Nanobody design against a ribonuclease P protein

The target is the protein component of ribonuclease P from Propionibacteriaceae, possibly a single domain of it.

Target sequence: MHVRRPDTQNPPEATRVGFVVSKKVGNAVTRNRVKRRLRHIVATLEAPFPTDVVVRALPSAAVAGPELRDDVAGAWRRAFSKAA

Starting nanobody: QVQLQESGGGLVQPGGSLRLSCAASGLTSSITSMGWFRQAPGKEREFVAMIDVSDGIADYADSVKGRFTISRDNGKNTVYLQMDSLKPEDTAVYYCAAFIDSGDDSDIHWVKISWGQGTQVTVSS

Structure prediction before any mutation:
């Protein structure tokens, strides 16, 4: 997960989330399911400042169970902490 | 820009039913999915249900499967959440959400999230 440091000269107005789900994750059905799960999780997370966030799914996301939410939330918090 | 207006919340007894509505206005052609999240006091916001605009596929949180049904009225850009067999644990502020396509940049699919103001649902005897 990557969080872009805000440009203090030209700050973004709102947070955008970019999803990257490569063909290594699986077929089109699997990739779409992974994207939906990630979108639903990310929407429950709070961005402490507006910025662009890139979420890159690893192939393990295709088979992840309930742990996916905690893994994403942890990575989100760490990425925003480092970008601050 | 997309604006969301929620309605239909209220007080209901356990086992009862409510139907929430969310109407979208503005630049609605970029909406890719619409649905519902909820937040109880002192708790984190949680996913409830979402419906994809293009294919109508609905996703539900495990805690509401079989009790809640999401549906969409294409003609009015409105989604509904039918909530049956309500439990005290369903008590929360329910927020409508829309995922808005913000373009592709190479292999990155950008989205933004638009939120409604929230509507209170209280399940108490």
């Amino acid at each position: 997960m990557h969080v872009r440091r805000p440009d203090t000269q030209n700050p973004p107005e709102a947070t955008r989330v970019g999803f990257v789900v490569s063909k290594k994750v699986g077929n089109a059905v699997t990739r779409n399911r992974v994207k939906r799960r990630l979108r639903h999780i990310v929407a429950t997370l709070e961005a402490p400042f507006p910025t662009d966030v890139v979420v890159r799914a690893l192939p393990s996301a295709a088979v992840a169970g309930p742990e996916l939410r905690d893994d994403v939330a942890g990575a989100w918090r760490r990425a925003f902490s480092k970008a601050a | 820009q997309v604006q969301l207006q929620e309605s239909g919340g209220g007080l209901v007894q356990p086992g009862g039913s409510l139907r929430l509505s969310c109407a979208a206005s503005g630049l609605t052609s970029s909406i890719t999915s619409m649905g519902w999240f909820r937040q109880a006091p002192g708790k984190e916001r949680e996913f409830v249900a979402m419906i994809d605009v293009s294919d109508g596929i609905a996703d539900y949180a495990d805690s509401v499967k079989g009790r809640f049904t999401i549906s969409r009225d294409n003609g009015k850009n409105t989604v509904y959440l039918q909530m049956d067999s309500l439990k005290p644990e369903d008590t929360a502020v329910y927020y409508c959400a829309a995922f808005i396509d913000s373009g592709d940049d190479s292999d990155i699919h950008w989205v933004k999230i638009s939120w409604g103001q929230g509507t209170q649902v209280t399940v108490s005897s």

The site combines a helical surface (Arg36, Arg39, His40, Ala43, Thr44, Arg69), a sheet (Arg16 to Val20 and Asp52 to Val54) and the loop residues Arg4 and Thr15. Numbering runs sequentially along each chain, without an antibody scheme. All structures and binding effects here are computed predictions, and none is measured. Each trial modifies the baseline, the best design so far.

With V111I and I113T in CDR3, predicted binding is about the same as for the starting baseline. Ile111 keeps its backbone hydrogen bond to target Val17, while its packing shifts from Val17 and Phe19 to Phe19 and Arg39. The smaller Thr113 only grazes target Ala43, which Ile113 rests against. The pair is not kept.

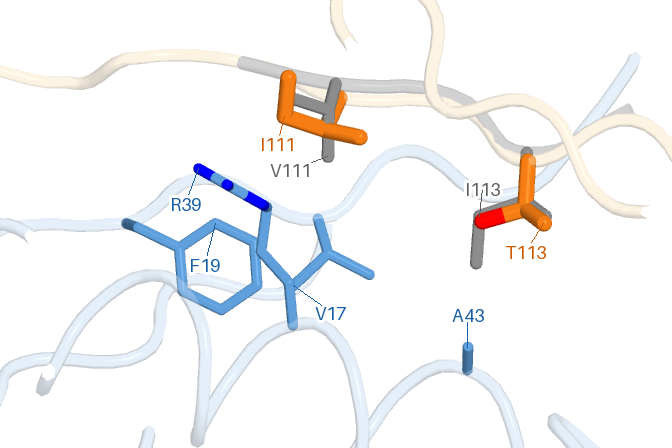
V111I and I113T near target Val17, Phe19, Arg39 and Ala43, with old side chains gray, new ones orange and target residues blue. Only one of the repeated predictions is pictured each time, with dashes for its possible hydrogen bonds; the discussion ignores those that don't recur across predictions.

Relative to the baseline, H109M and W110K in CDR3 greatly weaken the predicted association. Originally, His109 makes a backbone hydrogen bond with target Phe19, and Trp110 covers target Arg16, Val17, Gly18, Asp52 and Val54. The variant cannot be placed reliably. Lysine may be unwelcome beside Arg16, but neither substitution is isolated.

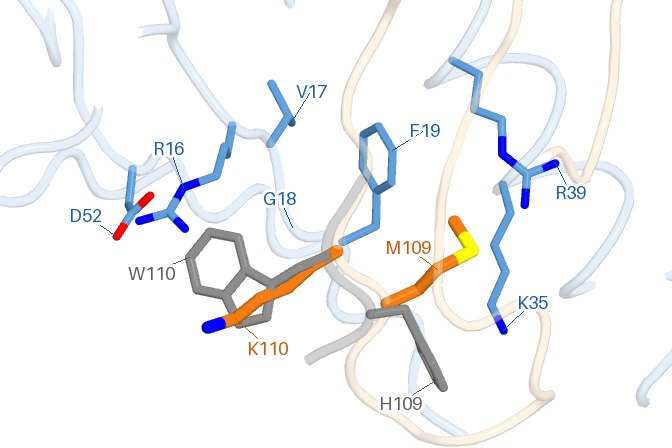
H109M and W110K with target Arg16 to Phe19, Lys35, Arg39 and Asp52.

After S102A in CDR3, predicted affinity is essentially unchanged, and the baseline stands. Serine and alanine both only brush target Arg16, so the hydroxyl seems to contribute little.

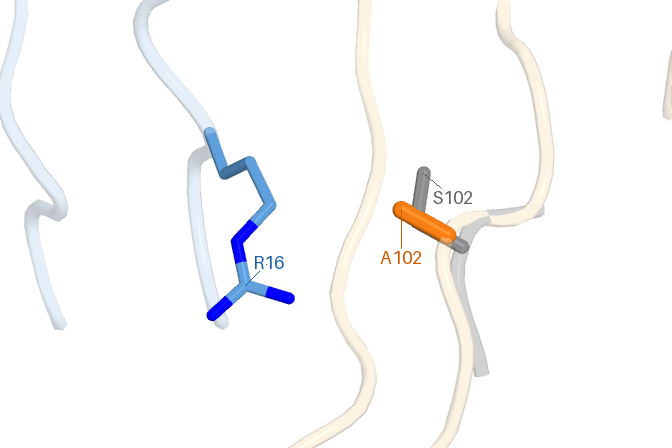
S102A beside target Arg16.

The model suggests that F99W and D107W in CDR3 lower affinity. Trp99 extends the phenylalanine's contact with target Arg39 to His40, while Trp107, like the aspartate, only skims target Phe19 and Val20. The binder's Asp52 gains a salt bridge to Arg36, but framework Glu44 loses its bridge to Arg69. The added bulk may shift the binder unfavorably.

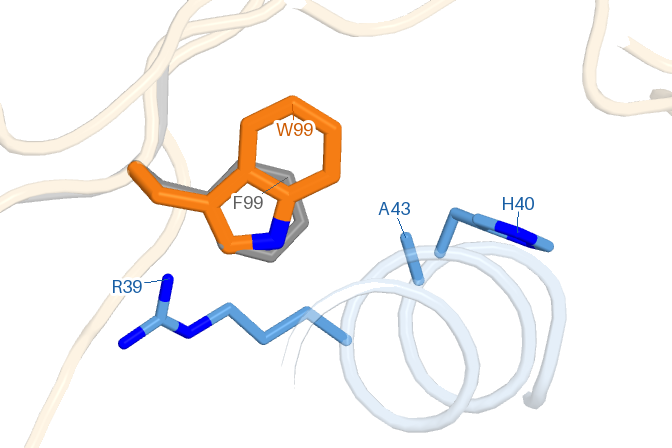
F99W with target Arg39, His40 and Ala43.

W110L likely gives a looser binder than the baseline. Leucine still reaches target Arg16, Val17 and Asp52 but gives up Gly18 and Val54, and the binder's His109 loses its backbone bond to Phe19. A broad ring probably covers this sheet surface better than a branched chain, especially over glycine, which has no side chain.

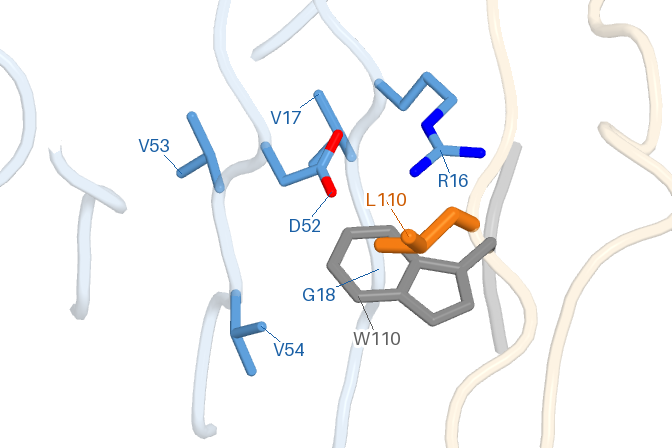
W110L with target Arg16 to Gly18 and Asp52 to Val54.

Following D59N in CDR2 and F99D in CDR3, predicted binding is reduced. Neutral Asn59 stays against target His40 but loses the aspartate's salt bridge to Arg36. Asp99 replaces the ring's packing on target Arg39 with a salt bridge. The new charge pair apparently does not repay what is lost at the two positions.

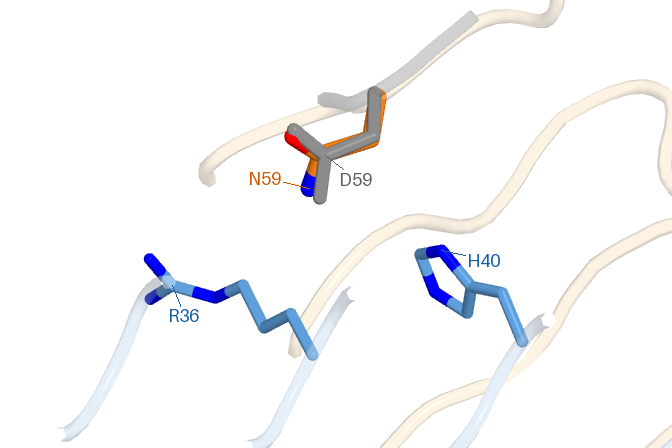
D59N with target Arg36 and His40.

With H109F in place, predicted binding is weaker than for the baseline. Phe109 keeps the backbone bond to target Phe19 and adds packing against Lys35, Leu38 and Arg39. However, the binder's Glu44 and Asp59 lose their salt bridges to Arg69 and Arg36. The local gain may come at the price of the wider fit.

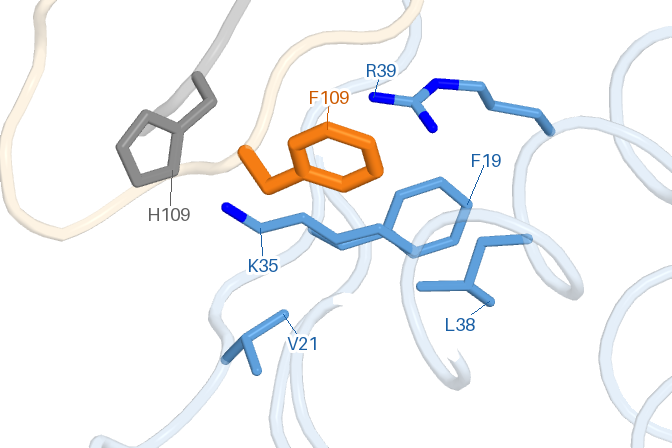
H109F with target Phe19, Val21, Lys35, Leu38 and Arg39.

Relative to the baseline, D59Y with W110L sharply weakens the predicted association. The pair removes both the acid facing target Arg36 and the ring covering the sheet, and no dependable arrangement emerges. Since W110L alone costs less, Tyr59 probably adds to the damage.

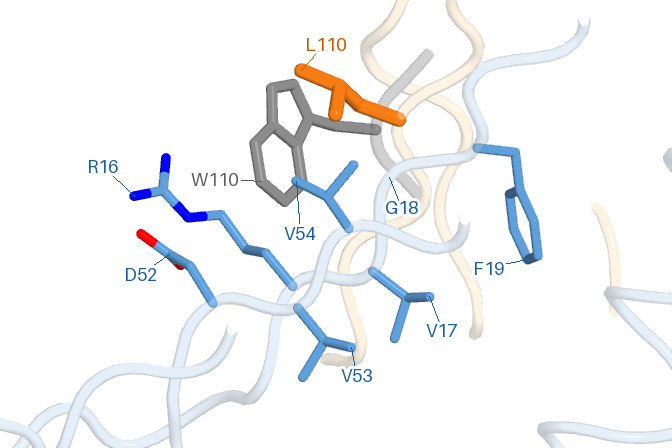
W110L with target Arg16 to Phe19 and Asp52 to Val54.

After D52E in CDR2, predicted affinity is higher. The binder's Asp52 has no lasting contact with the target, whereas Glu52 lies against Arg36 and forms a salt bridge with Arg39. Binder Asp59 also gains packing on Arg36. One extra methylene seems to bring the same charge within reach of the basic helix. This design becomes the baseline.

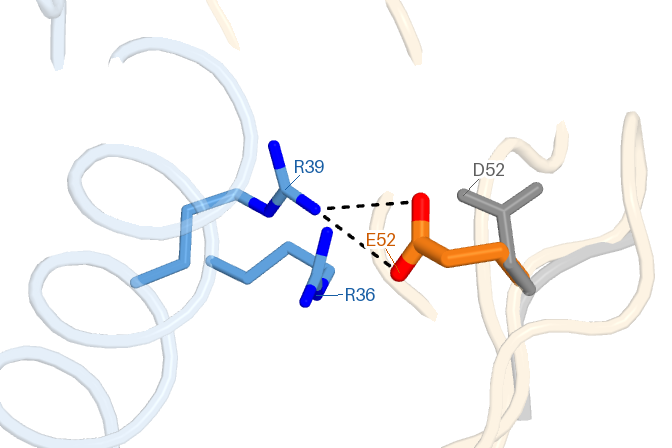
D52E with target Arg36 and Arg39.

The model suggests that E52Y in CDR2 and K112Q in CDR3 leave affinity lower than before. Tyr52 keeps the contact with target Arg36 but exchanges the Arg39 salt bridge for a hydrogen bond to His40. Lys112 lies against target Arg16, while glutamine only grazes Ala14 to Arg16. Either loss could contribute.

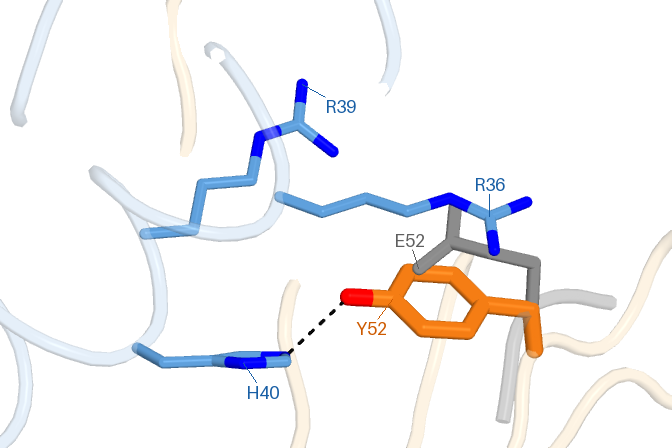
E52Y with target Arg36, Arg39 and His40.

S33E in CDR1 with D59L in CDR2 likely loosens binding. Ser33 hardly reaches target Arg39, whereas Glu33 forms a salt bridge with it and a hydrogen bond to His40. Leu59 still touches target Arg36 but loses the salt bridge and the His40 contact. Binder Glu52 picks up a bridge to Arg36, evidently without making up the difference.

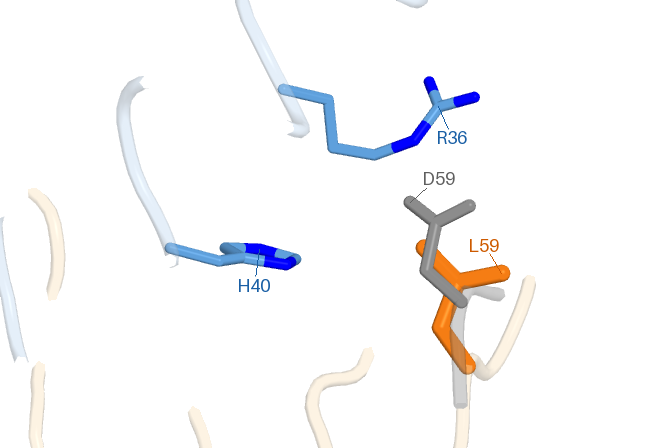
D59L with target Arg36 and His40.

Following D59L alone, predicted binding is greatly reduced. Leucine packs against target Arg36 and His40 as aspartate does, so the missing charge is the likely cause, consistent with the asparagine and tyrosine variants. The milder loss in the previous trial suggests that Glu33 partly compensates.

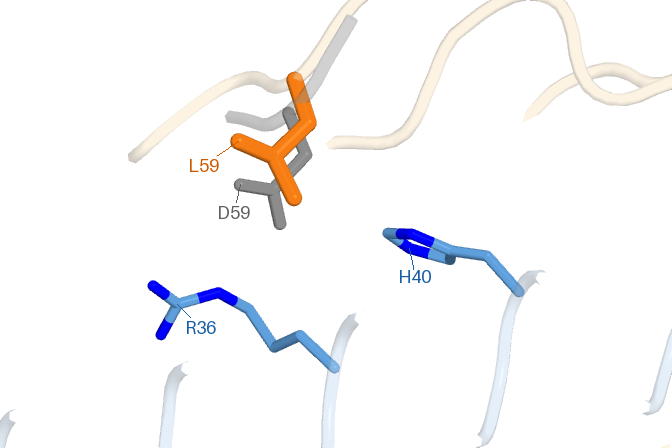
D59L with target Arg36 and His40.

With E52Y alone in place, predicted binding is weaker than for the baseline. Tyrosine again trades the salt bridge with target Arg39 for a hydrogen bond to His40, and binder Asp59 loses its packing on Arg36. Position 52 appears to need both charge and reach, and glutamate stays.

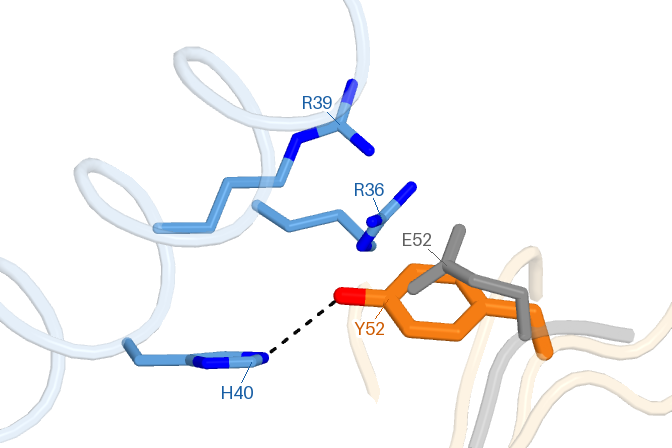
E52Y with target Arg36, Arg39 and His40.

Relative to the baseline, S102A and W110F in CDR3 strengthen the predicted association. Ala102 now packs against target Arg16 and hydrogen bonds to it through the backbone, where serine only brushes it. Phe110 covers the same sheet residues as tryptophan. Binder Asp105 gains a salt bridge to target Arg4, though it also approaches the like-charged target Asp52, and His109 loses its backbone bond to Phe19.

The smaller ring may let the loop settle differently. S102A is neutral on the earlier baseline, but W110F is not tried alone, so the gain belongs to the pair. Both are carried forward.

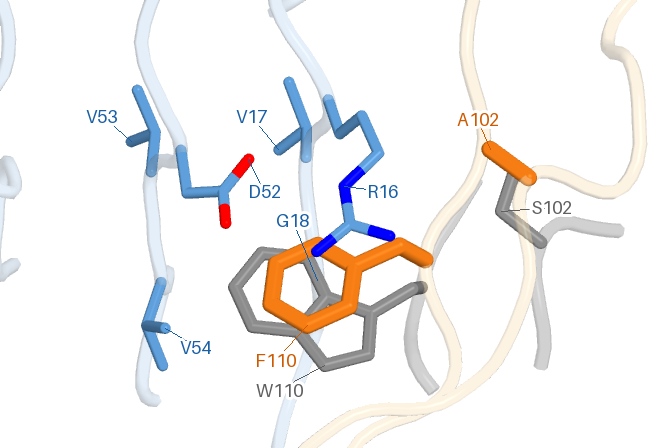
W110F and S102A with target Arg16 to Gly18 and Asp52 to Val54.

After V53W in CDR2 and D105T in CDR3, predicted affinity is about the same, and neither is kept. Binder position 53 makes no stable contact with either side chain. Thr105 gives up the bridge to target Arg4, escapes the repulsion from target Asp52 and hydrogen bonds to Arg16. These effects may roughly cancel.

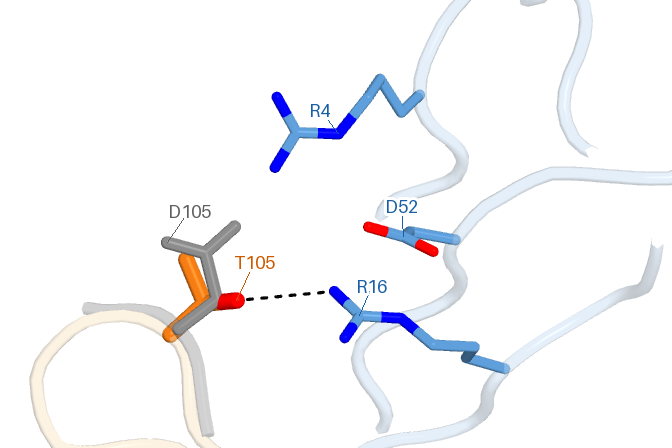
D105T with target Arg4, Arg16 and Asp52.

The model suggests that A102W lowers affinity. Tryptophan keeps alanine's backbone bond and packing with target Arg16, while binder Phe99 loses contact with Ala43. The contacts do not clearly explain the drop, though the bulk may disturb the loop.

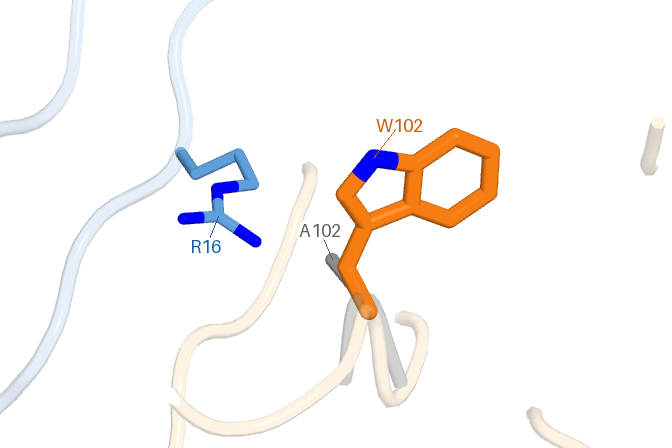
A102W beside target Arg16.

K112T is likely on par with the baseline and is not kept. In this background Lys112 only skims target Thr15, while threonine packs against Arg16. Neither the added contact nor the removal of a positive charge appears to matter much.

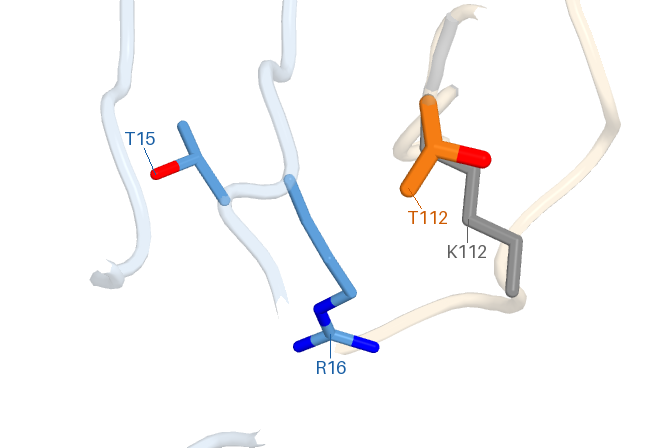
K112T with target Thr15 and Arg16.

The best design overall carries D52E, S102A and W110F. It is predicted to bind far better than the start, with moderate confidence in the modelled interface.

Final nanobody: QVQLQESGGGLVQPGGSLRLSCAASGLTSSITSMGWFRQAPGKEREFVAMIEVSDGIADYADSVKGRFTISRDNGKNTVYLQMDSLKPEDTAVYYCAAFIDAGDDSDIHFVKISWGQGTQVTVSS

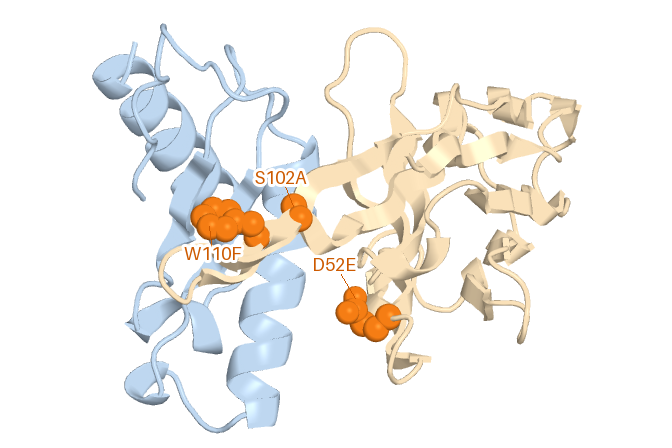
The final complex, with the target pale blue, the binder pale orange and side chains that differ from the start as orange spheres.

The predictions favor acidic CDR2 side chains against the target's basic helix: aspartate at binder position 59 for Arg36, and glutamate at 52, long enough to reach Arg39. Along the sheet they favor an aromatic ring at 110, best as phenylalanine paired with a small alanine at 102, beside the backbone bond from Val111 to target Val17. The binder's Phe37, Phe47, Met50, Phe99, Ile113 and Trp115 supply packing around target Arg39 to Thr44, and Glu44 pairs with Arg69.

Binder positions 53, 105 and 111 to 113 appear more tolerant. The predictions argue against neutral residues at 52 or 59, leucine at 110, tryptophan at 102 and phenylalanine at 109, and against adding local contacts at the expense of existing salt bridges.